Client: My target is the hypersensitive response-inducing protein from Sordariomycetes: MKFSAVIFAAGASAAAVKRQQAVFEVSDFSAACIPHSSQCLYSFGVLQPGTMEQTPVHCEAMVTSDGSLPEIQDGTCGESSRTFTVTKSAEGLTLVVSQPITPSSDQTGQHLIPNGELVTSDEPNARVQSYQGSPNFDLIPQ

My starting design is a 72-residue minibinder: SFLLNMSKEKLKKAKTEQEAYNVNLEFQDLMWGEYDRKKAETGASKEEVAEFDEQFMEMHEEYLAKVEELRQ

Computed backbone of the complex, before any changes:
């Protein structure tokens, strides 16, 4: 009995199927507070993988802040039902994108932007925070 | 619904992932429009929301199954 069943259950196909898949793919991500301004801007494209969606939906928010990248509660994404939030924690900024699948349910993906990818300029009178990491990354299930 | 049934028929006929995507996109645009109108007119009861939920999920599942079929 039955090493064959054990081998099959532990097979590479089972492990591959259980890996987390991206809910969304982020492209052209930028986030920066604008020098000599009270405004900060988040801007990025969002694409749903596993479909033939060909053009990323553009998401952005420009908000007043103190030179640091702010939280976003009501981020919008172009002419789409997708929305985004940015929340702060000790580890960095968490980007969450959500899209209604039905009136009662959403598909949601997230990515942590670690503090190491955030830089503050060292200019007199213009200490502003910006993102310097990869412009492309995946959003995974919460 | 009439829209769901028509969209499922178009989806069955799709020969490429692009065709399937376009069918799903049209369904999404039209069905969300119907939901928004119902919500504005009546507030959409819990039962009405559930009926919309079911139709959206059915099309979603059919679309994903069609894409998987076309990739084989």
């Amino acid at each position: 009995m039955k090493f064959s069943a054990v081998i099959f259950a532990a097979g590479a196909s089972a492990a591959a199927v259980k890996r987390q898949q991206a809910v969304f793919e982020v492209s052209d991500f930028s986030a920066a507070c604008i020098p000599h301004s009270s405004q900060c801007l988040y801007s990025f494209g969002v694409l749903q993988p596993g479909t033939m969606e060909q053009t990323p939906v553009h998401c952005e928010a420009m908000v007043t802040s103190d030179g640091s990248l702010p939280e976003i509660q009501d981020g919008t994404c172009g002419e789409s039902s997708r929305t985004f939030t940015v929340t702060k924690s000790a580890e960095g900024l968490t980007l969450v994108v959500s899209q209604p699948i039905t009136p009662s349910s959403d598909q949601t993906g997230q990515h942590l932007i670690p503090n190491g990818e955030l830089v503050t300029s060292d200019e007199p009178n213009a200490r502003v925070q910006s993102y310097q990491g990869s412009p492309n990354f995946d959003l995974i299930p919460q | 619904s009439f829209l769901l049934n028509m969209s499922k028929e178009k989806l069955k006929k799709a020969k490429t992932e692009q065709e399937a995507y376009n069918v799903n996109l049209e369904f999404q645009d039209l069905m969300w429009g119907e939901y928004d109108r119902k919500k504005a007119e009546t507030g959409a009861s819990k039962e009405e929301v559930a009926e919309f939920d079911e139709q959206f999920m059915e099309m979603h599942e059919e679309y994903l199954a069609k894409v998987e079929e076309l990739r084989q």

How does it sit on the target?

Consultant: Every structure and outcome here comes from computational prediction of the interface, not from measurement. The binder's second and third helices meet a target strand carrying Pro100, Ile101 and Thr102, which runs into a loop at Pro103 and Ser104. Binder residues Trp32, Tyr35, Phe52 and Phe56 gather around Pro103, while Met57 and His60 lie against the strand. The binder's Asp53 hydrogen-bonds to Thr102 and Ser104, including the backbone of Ser104. Further along, binder Tyr21 rests on Met52 in another target loop.

Client: Taking that as the parent, what about mutating the binder's glutamate 17 to tryptophan and phenylalanine 52 to leucine?

Consultant: Predicted binding is about the same, so the parent stays. Trp17 lies against target Met52, which glutamate only grazes, and Leu52 keeps the contact with target Pro103. The binder shifts and its Tyr63 hydrogen-bonds to the backbone of target Thr51, but the added contacts bring no net benefit.

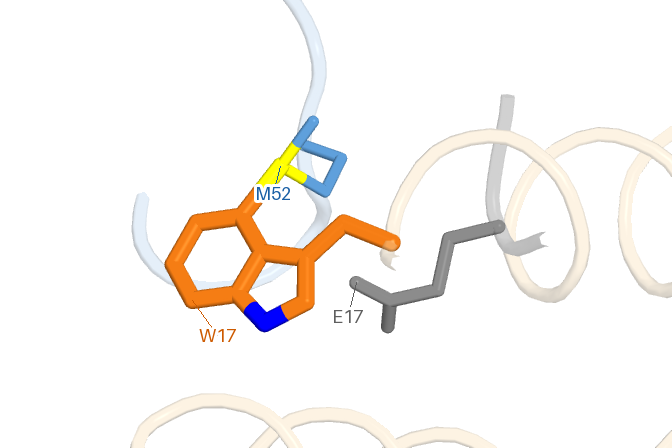
Glutamate 17 to tryptophan beside target Met52, with the old side chain gray, the new one orange and the target blue. Each close-up shows one of several predicted models, with close polar atoms joined by dashes; the description keeps to bonds found in a majority of the models.

Client: And glutamate 17 to alanine, phenylalanine 52 to valine and arginine 71 to alanine?

Consultant: The predicted effect is neutral, and none is kept. In a shifted pose, Ala17 meets target Met52 and Val52 still reaches target Pro103. Ala71 gives up a faint contact with target Gly50 and Thr51. Binder Tyr63 again bonds to the Thr51 backbone while binder His60 leaves target Ile101, so gains and losses may cancel.

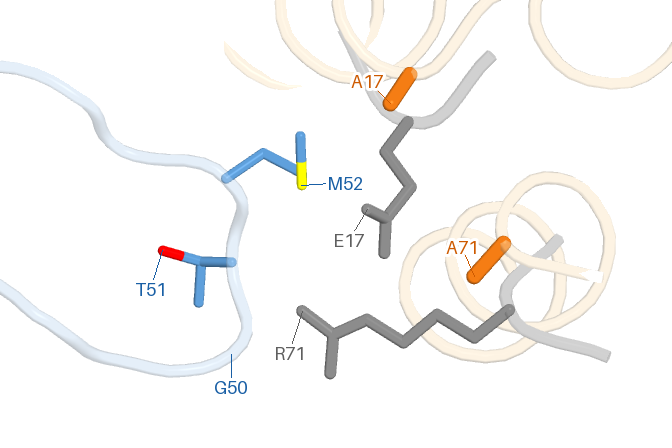
Arginine 71 to alanine and glutamate 17 to alanine, with target Gly50, Thr51 and Met52.

Client: What about tyrosine 21 to tryptophan with phenylalanine 56 to leucine?

Consultant: Predicted binding is stronger, and this design becomes the parent. The larger ring of Trp21 covers target Thr51 as well as Met52, while Leu56 holds target Thr102 and Pro103 as the pose adjusts. Broader coverage of the loop may help, but the two mutations arrive together, so neither can take the credit.

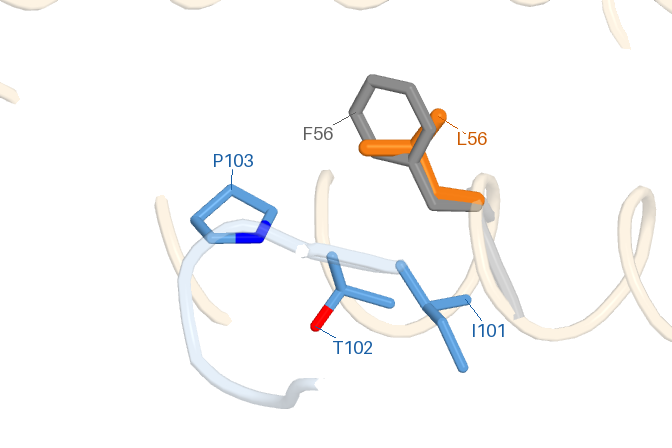
Phenylalanine 56 to leucine by target Ile101, Thr102 and Pro103, with the old binder overlaid on the new pose.

Client: Serine 7 to methionine, tryptophan 21 to tyrosine and leucine 70 to phenylalanine?

Consultant: This design roughly ties with the parent in silico and is set aside. Binder positions 7 and 70 have no lasting target contact before or after. Tyr21 keeps target Met52 but loses Thr51, which suggests that tryptophan's extra reach is not essential.

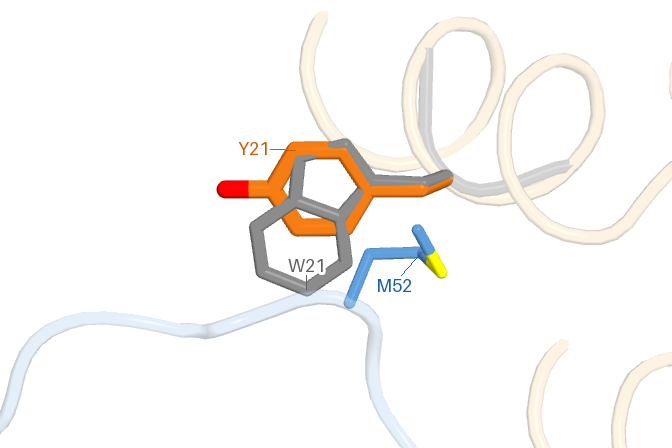
Tryptophan 21 to tyrosine by target Met52, with the old binder overlaid on the new pose.

Client: How does leucine 56 to valine fare?

Consultant: The modelled interaction gets much weaker, so Leu56 stays. Leucine sits against target Thr102 and Pro103, whereas the valine design cannot be placed reliably. Valine is shorter, branches close to the backbone and suits helices less well, so it may fail to fill this space.

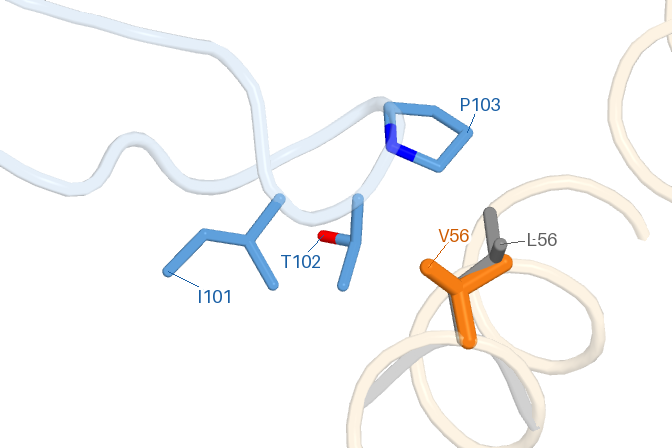
Leucine 56 to valine, overlaid on the parent's pose by target Ile101, Thr102 and Pro103.

Client: And leucine 64 to phenylalanine?

Consultant: That mutation is expected to enhance affinity, and it joins the parent. On the third helix, Leu64 only brushes target Gly50 and Thr51, while Phe64 settles against Thr51. Binder Tyr63 loosens its own contact with that threonine, but the broad, flat ring at 64 probably covers the loop well enough to outweigh this.

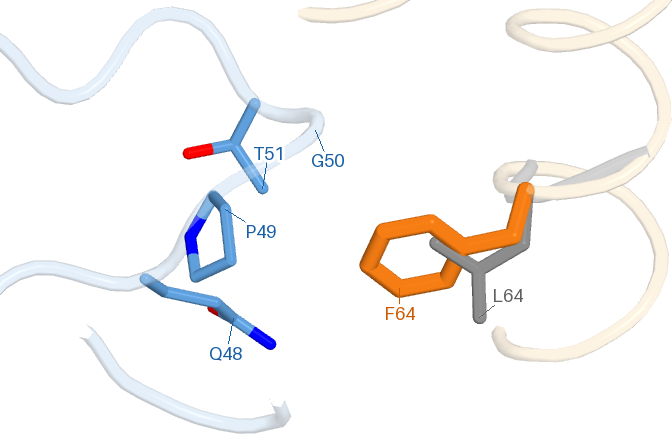
Leucine 64 to phenylalanine by target Gln48 through Thr51, with the old binder overlaid on the new pose.

Client: What of methionine 57 to glutamine, tyrosine 63 to phenylalanine and phenylalanine 64 to glutamine?

Consultant: Predicted binding is far weaker, and the parent stands. Met57 lies against target Ile101 and Thr102, which Gln57 merely skims. Gln64 loses target Thr51 and only grazes Gln107, while position 63 stays marginal. Swapping two hydrophobic contacts for polar amides is the likely cost, though their shares cannot be separated.

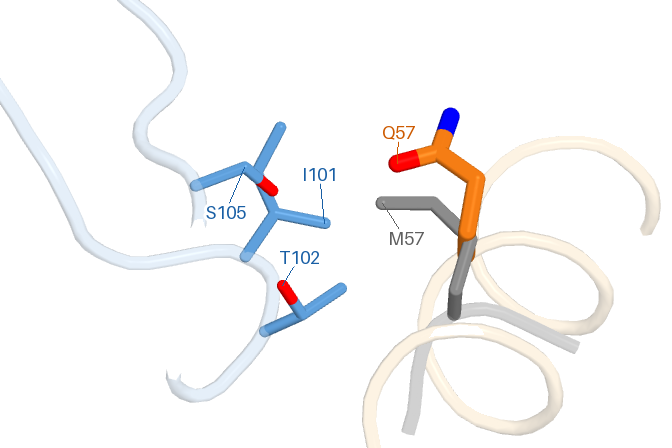
Methionine 57 to glutamine, with target Ile101, Thr102 and Ser105.

Client: Tyrosine 63 to tryptophan, phenylalanine 64 to asparagine and arginine 71 to alanine?

Consultant: This design underperforms the parent in silico and is dropped. The pose moves and Trp63 comes to rest on target Thr51, but Asn64 and Ala71 lose touch with the target. A larger ring at 63 apparently does not make up for those losses.

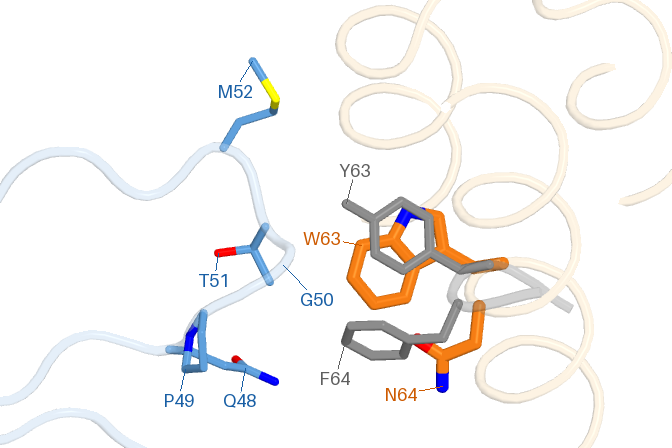
Phenylalanine 64 to asparagine and tyrosine 63 to tryptophan, with target Gln48 through Met52.

Client: What does aspartate 53 to proline do?

Consultant: The predicted effect is strongly negative, so Asp53 stays. No dependable binding arrangement emerges. Proline cannot reproduce the carboxylate's hydrogen bonds to target Thr102 and Ser104, and it may also distort the binder's third helix.

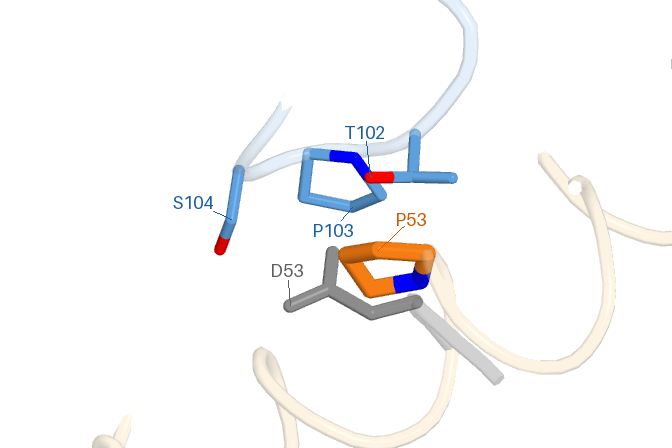
Aspartate 53 to proline, overlaid on the parent's pose by target Thr102, Pro103 and Ser104.

Client: And glutamate 17 to arginine with aspartate 53 to leucine?

Consultant: The pair is expected to reduce affinity sharply, and neither is kept. The binder's placement becomes uncertain. Glu17 has little contact with target Met52 to lose, so suspicion falls on position 53. Leucine suits a helix, but its side chain cannot accept hydrogen bonds from target Thr102 and Ser104.

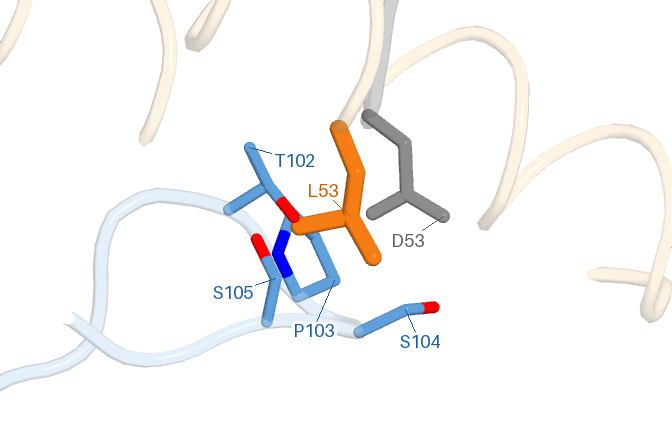
Aspartate 53 to leucine, overlaid on the parent's pose by target Thr102 through Ser105.

Client: How about tyrosine 35 to threonine?

Consultant: Predicted binding is much weaker, so the parent keeps Tyr35. Its ring leans on target Pro103, and with threonine there is no convincing pose. Aromatic faces pair well with proline rings, and threonine is probably too short to substitute, despite also carrying a hydroxyl.

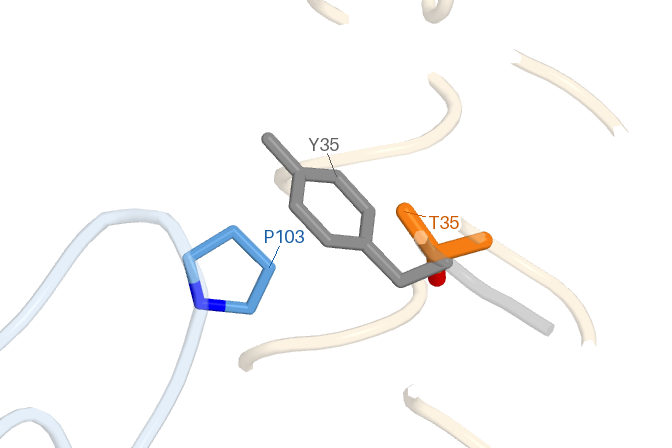
Tyrosine 35 to threonine, overlaid on the parent's pose by target Pro103.

Client: Glutamate 17 to tryptophan, tyrosine 35 to arginine and aspartate 53 to histidine?

Consultant: This design underperforms by a wide margin in silico and is not carried forward. It has no trustworthy pose from which to read new contacts. It replaces both the ring on target Pro103 and the carboxylate bonded to target Thr102 and Ser104, and either loss could plausibly account for the result.

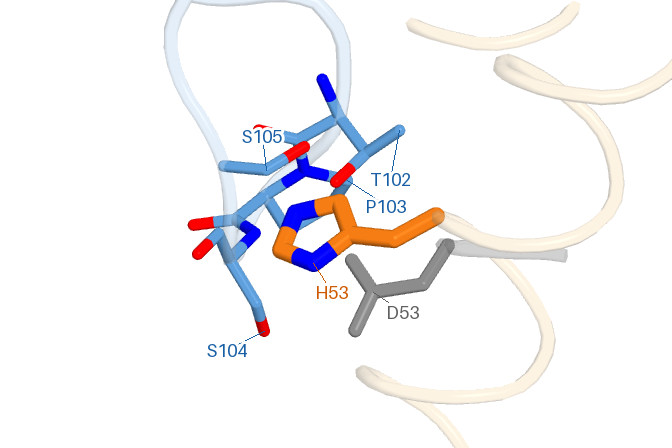
Aspartate 53 to histidine, overlaid on the parent's pose by target Thr102 through Ser105.

Client: What about leucine 56 to phenylalanine?

Consultant: The modelled interaction is essentially unchanged, and Leu56 remains. Both side chains meet target Thr102 and Pro103, so either seems to fill the space. Binder Trp21 gains contact with target Glu53, and binder Arg71 hydrogen-bonds to the backbone of target Gly50, without a clear payoff.

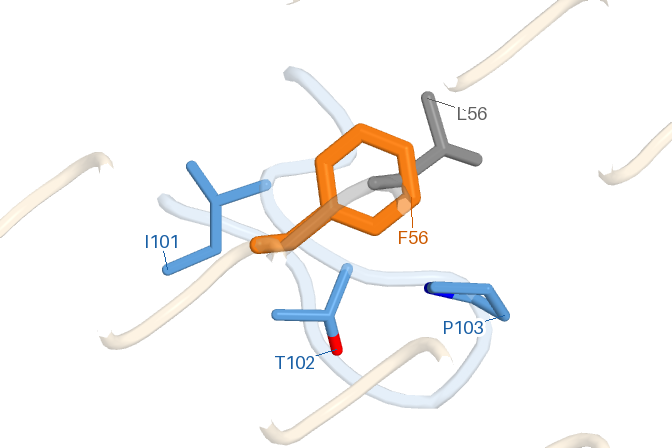
Leucine 56 to phenylalanine, with target Ile101, Thr102 and Pro103.

Client: And tryptophan 32 to phenylalanine, leucine 56 to phenylalanine and tyrosine 63 to phenylalanine?

Consultant: Predicted binding is far weaker, so the parent stays. Phe32 touches target Pro100 through Pro103 and Phe56 keeps its contacts, but the binder shifts. Its Phe63 sits clear of the target, its Met57 loses target Ile101 and its Phe64 loses target Thr51. Since Phe56 alone is neutral, the cause probably involves position 32, position 63 or the combination.

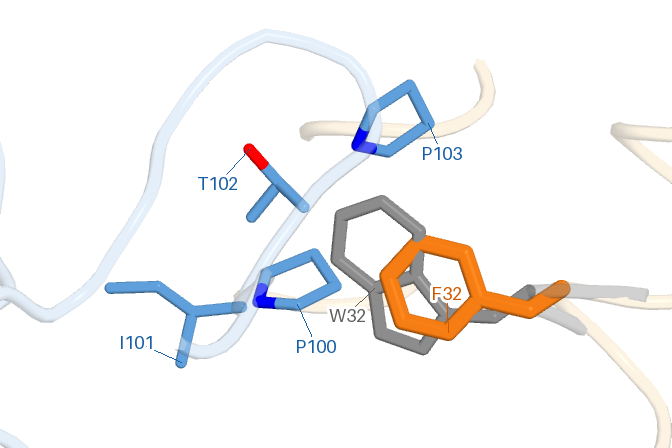
Tryptophan 32 to phenylalanine by target Pro100 through Pro103, with the old binder overlaid on the new pose.

Client: Tyrosine 35 to isoleucine, aspartate 53 to leucine and histidine 60 to tryptophan?

Consultant: The modelled interaction gets much weaker, and all three are discarded. In the parent, Tyr35 meets target Pro103, Asp53 bonds to target Thr102 and Ser104, and His60 rests on target Ile101. This design finds no reliable placement. Losing the first two could explain that, so it says little about Trp60.

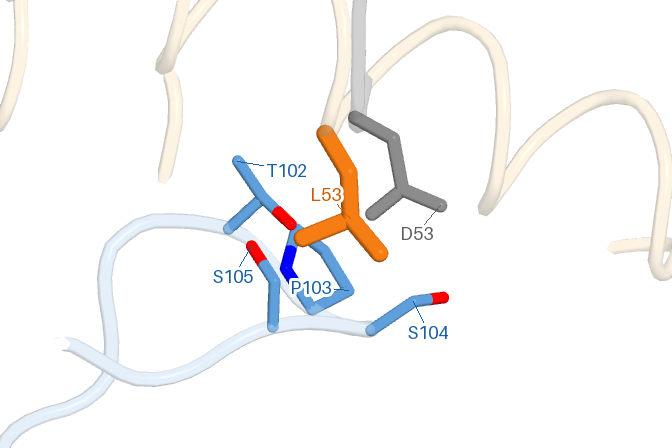
Aspartate 53 to leucine near target Thr102 through Ser105, superimposed on the parent's pose.

Client: How does arginine 71 to histidine compare?

Consultant: Expected affinity hardly moves, and Arg71 stays. Arginine brushes target Gly50 and Thr51, and histidine only Gly50, while binder Trp21 picks up target Glu53. This end of the third helix appears to contribute little.

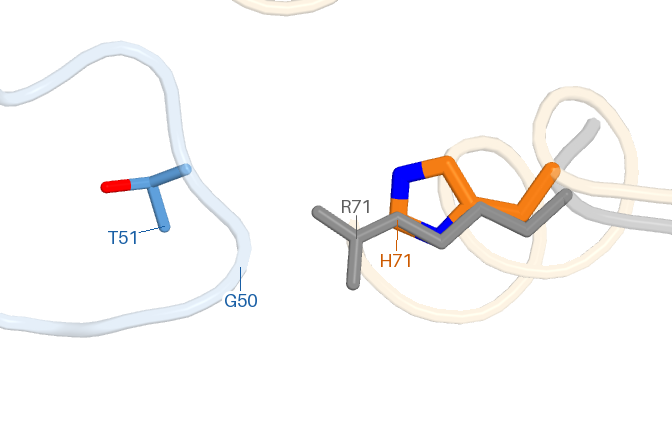
Arginine 71 to histidine, with target Gly50 and Thr51.

Client: And tryptophan 32 to valine?

Consultant: The predicted effect is large and negative, so Trp32 is retained. Its double ring spans target Pro100, Thr102 and Pro103, and with valine the binder has no well-defined position. A small branched side chain presumably cannot bridge that stretch.

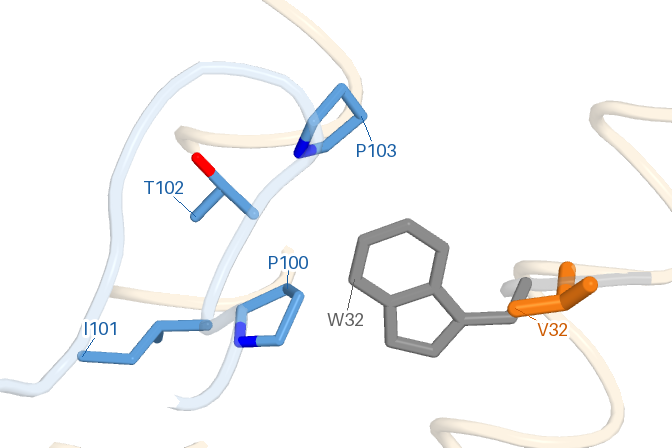
Tryptophan 32 to valine, overlaid on the parent's pose by target Pro100 through Pro103.

Client: What of leucine 25 to isoleucine, phenylalanine 52 to tyrosine and valine 67 to alanine?

Consultant: This design outperforms the parent in silico and replaces it. Position 25 stays off the target, Tyr52 meets target Pro103 as phenylalanine does, and position 67 still just grazes target Gly50. Binder Arg71 gains a hydrogen bond to the Gly50 backbone, but that bond also appears in a neutral design, so the contacts do not readily explain the gain.

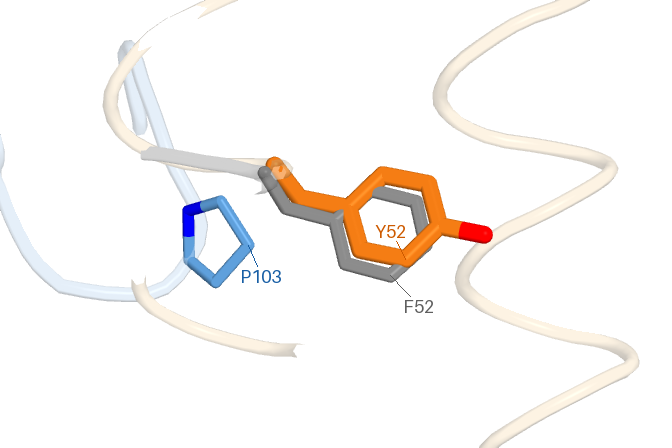
Phenylalanine 52 to tyrosine, with target Pro103.

Client: Tryptophan 21 to methionine, tryptophan 32 to histidine and tyrosine 52 to methionine?

Consultant: Together they are expected to reduce affinity greatly, and the parent stands. No credible pose remains after replacing Trp21 on target Thr51 and Met52, and both Trp32 and Tyr52 on target Pro103. Given the valine result, shrinking Trp32 is a likely contributor, though it is not isolated here.

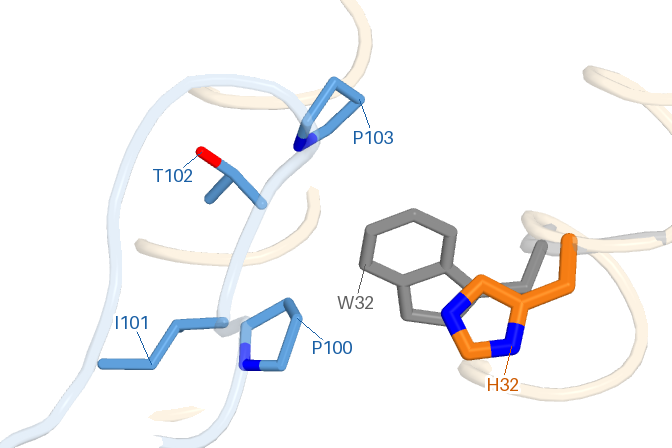
Tryptophan 32 to histidine, overlaid on the parent's pose by target Pro100 through Pro103.

Client: Which design ranks best overall?

Consultant: The one carrying Trp21, Ile25, Tyr52, Leu56, Phe64 and Ala67. Its predicted binding is far stronger than the starting design's, and its interface is modelled with confidence. Its sequence is: SFLLNMSKEKLKKAKTEQEAWNVNIEFQDLMWGEYDRKKAETGASKEEVAEYDEQLMEMHEEYFAKAEELRQ

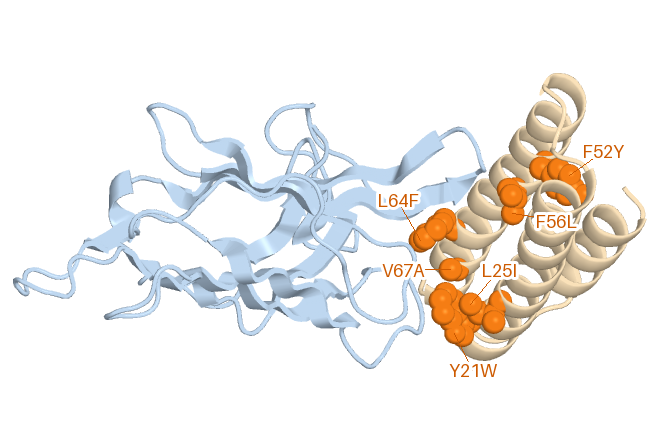
The whole final complex, with the target pale blue, the binder pale orange and side chains that differ from the start as orange spheres.

Client: So what does this target want from a binder?

Consultant: The predictions favor a snug, largely aromatic cradle around target Pro103. On the binder, that means tryptophan at 32, tyrosine at 35 and leucine or phenylalanine at 56. Position 52 is more forgiving, with tyrosine in the best design. Alongside, they favor Asp53 for hydrogen bonds to target Thr102 and Ser104, with binder Met57 and His60 covering the strand.

At the target loop from Gly50 to Met52, they favor phenylalanine at binder position 64 and an aromatic ring at 21, while 17 and 71 look tolerant. They argue against short branched side chains at 32, 35 or 56 and against replacing Asp53. Polar amides at 57 and 64 also look best avoided, although they appear only alongside other mutations.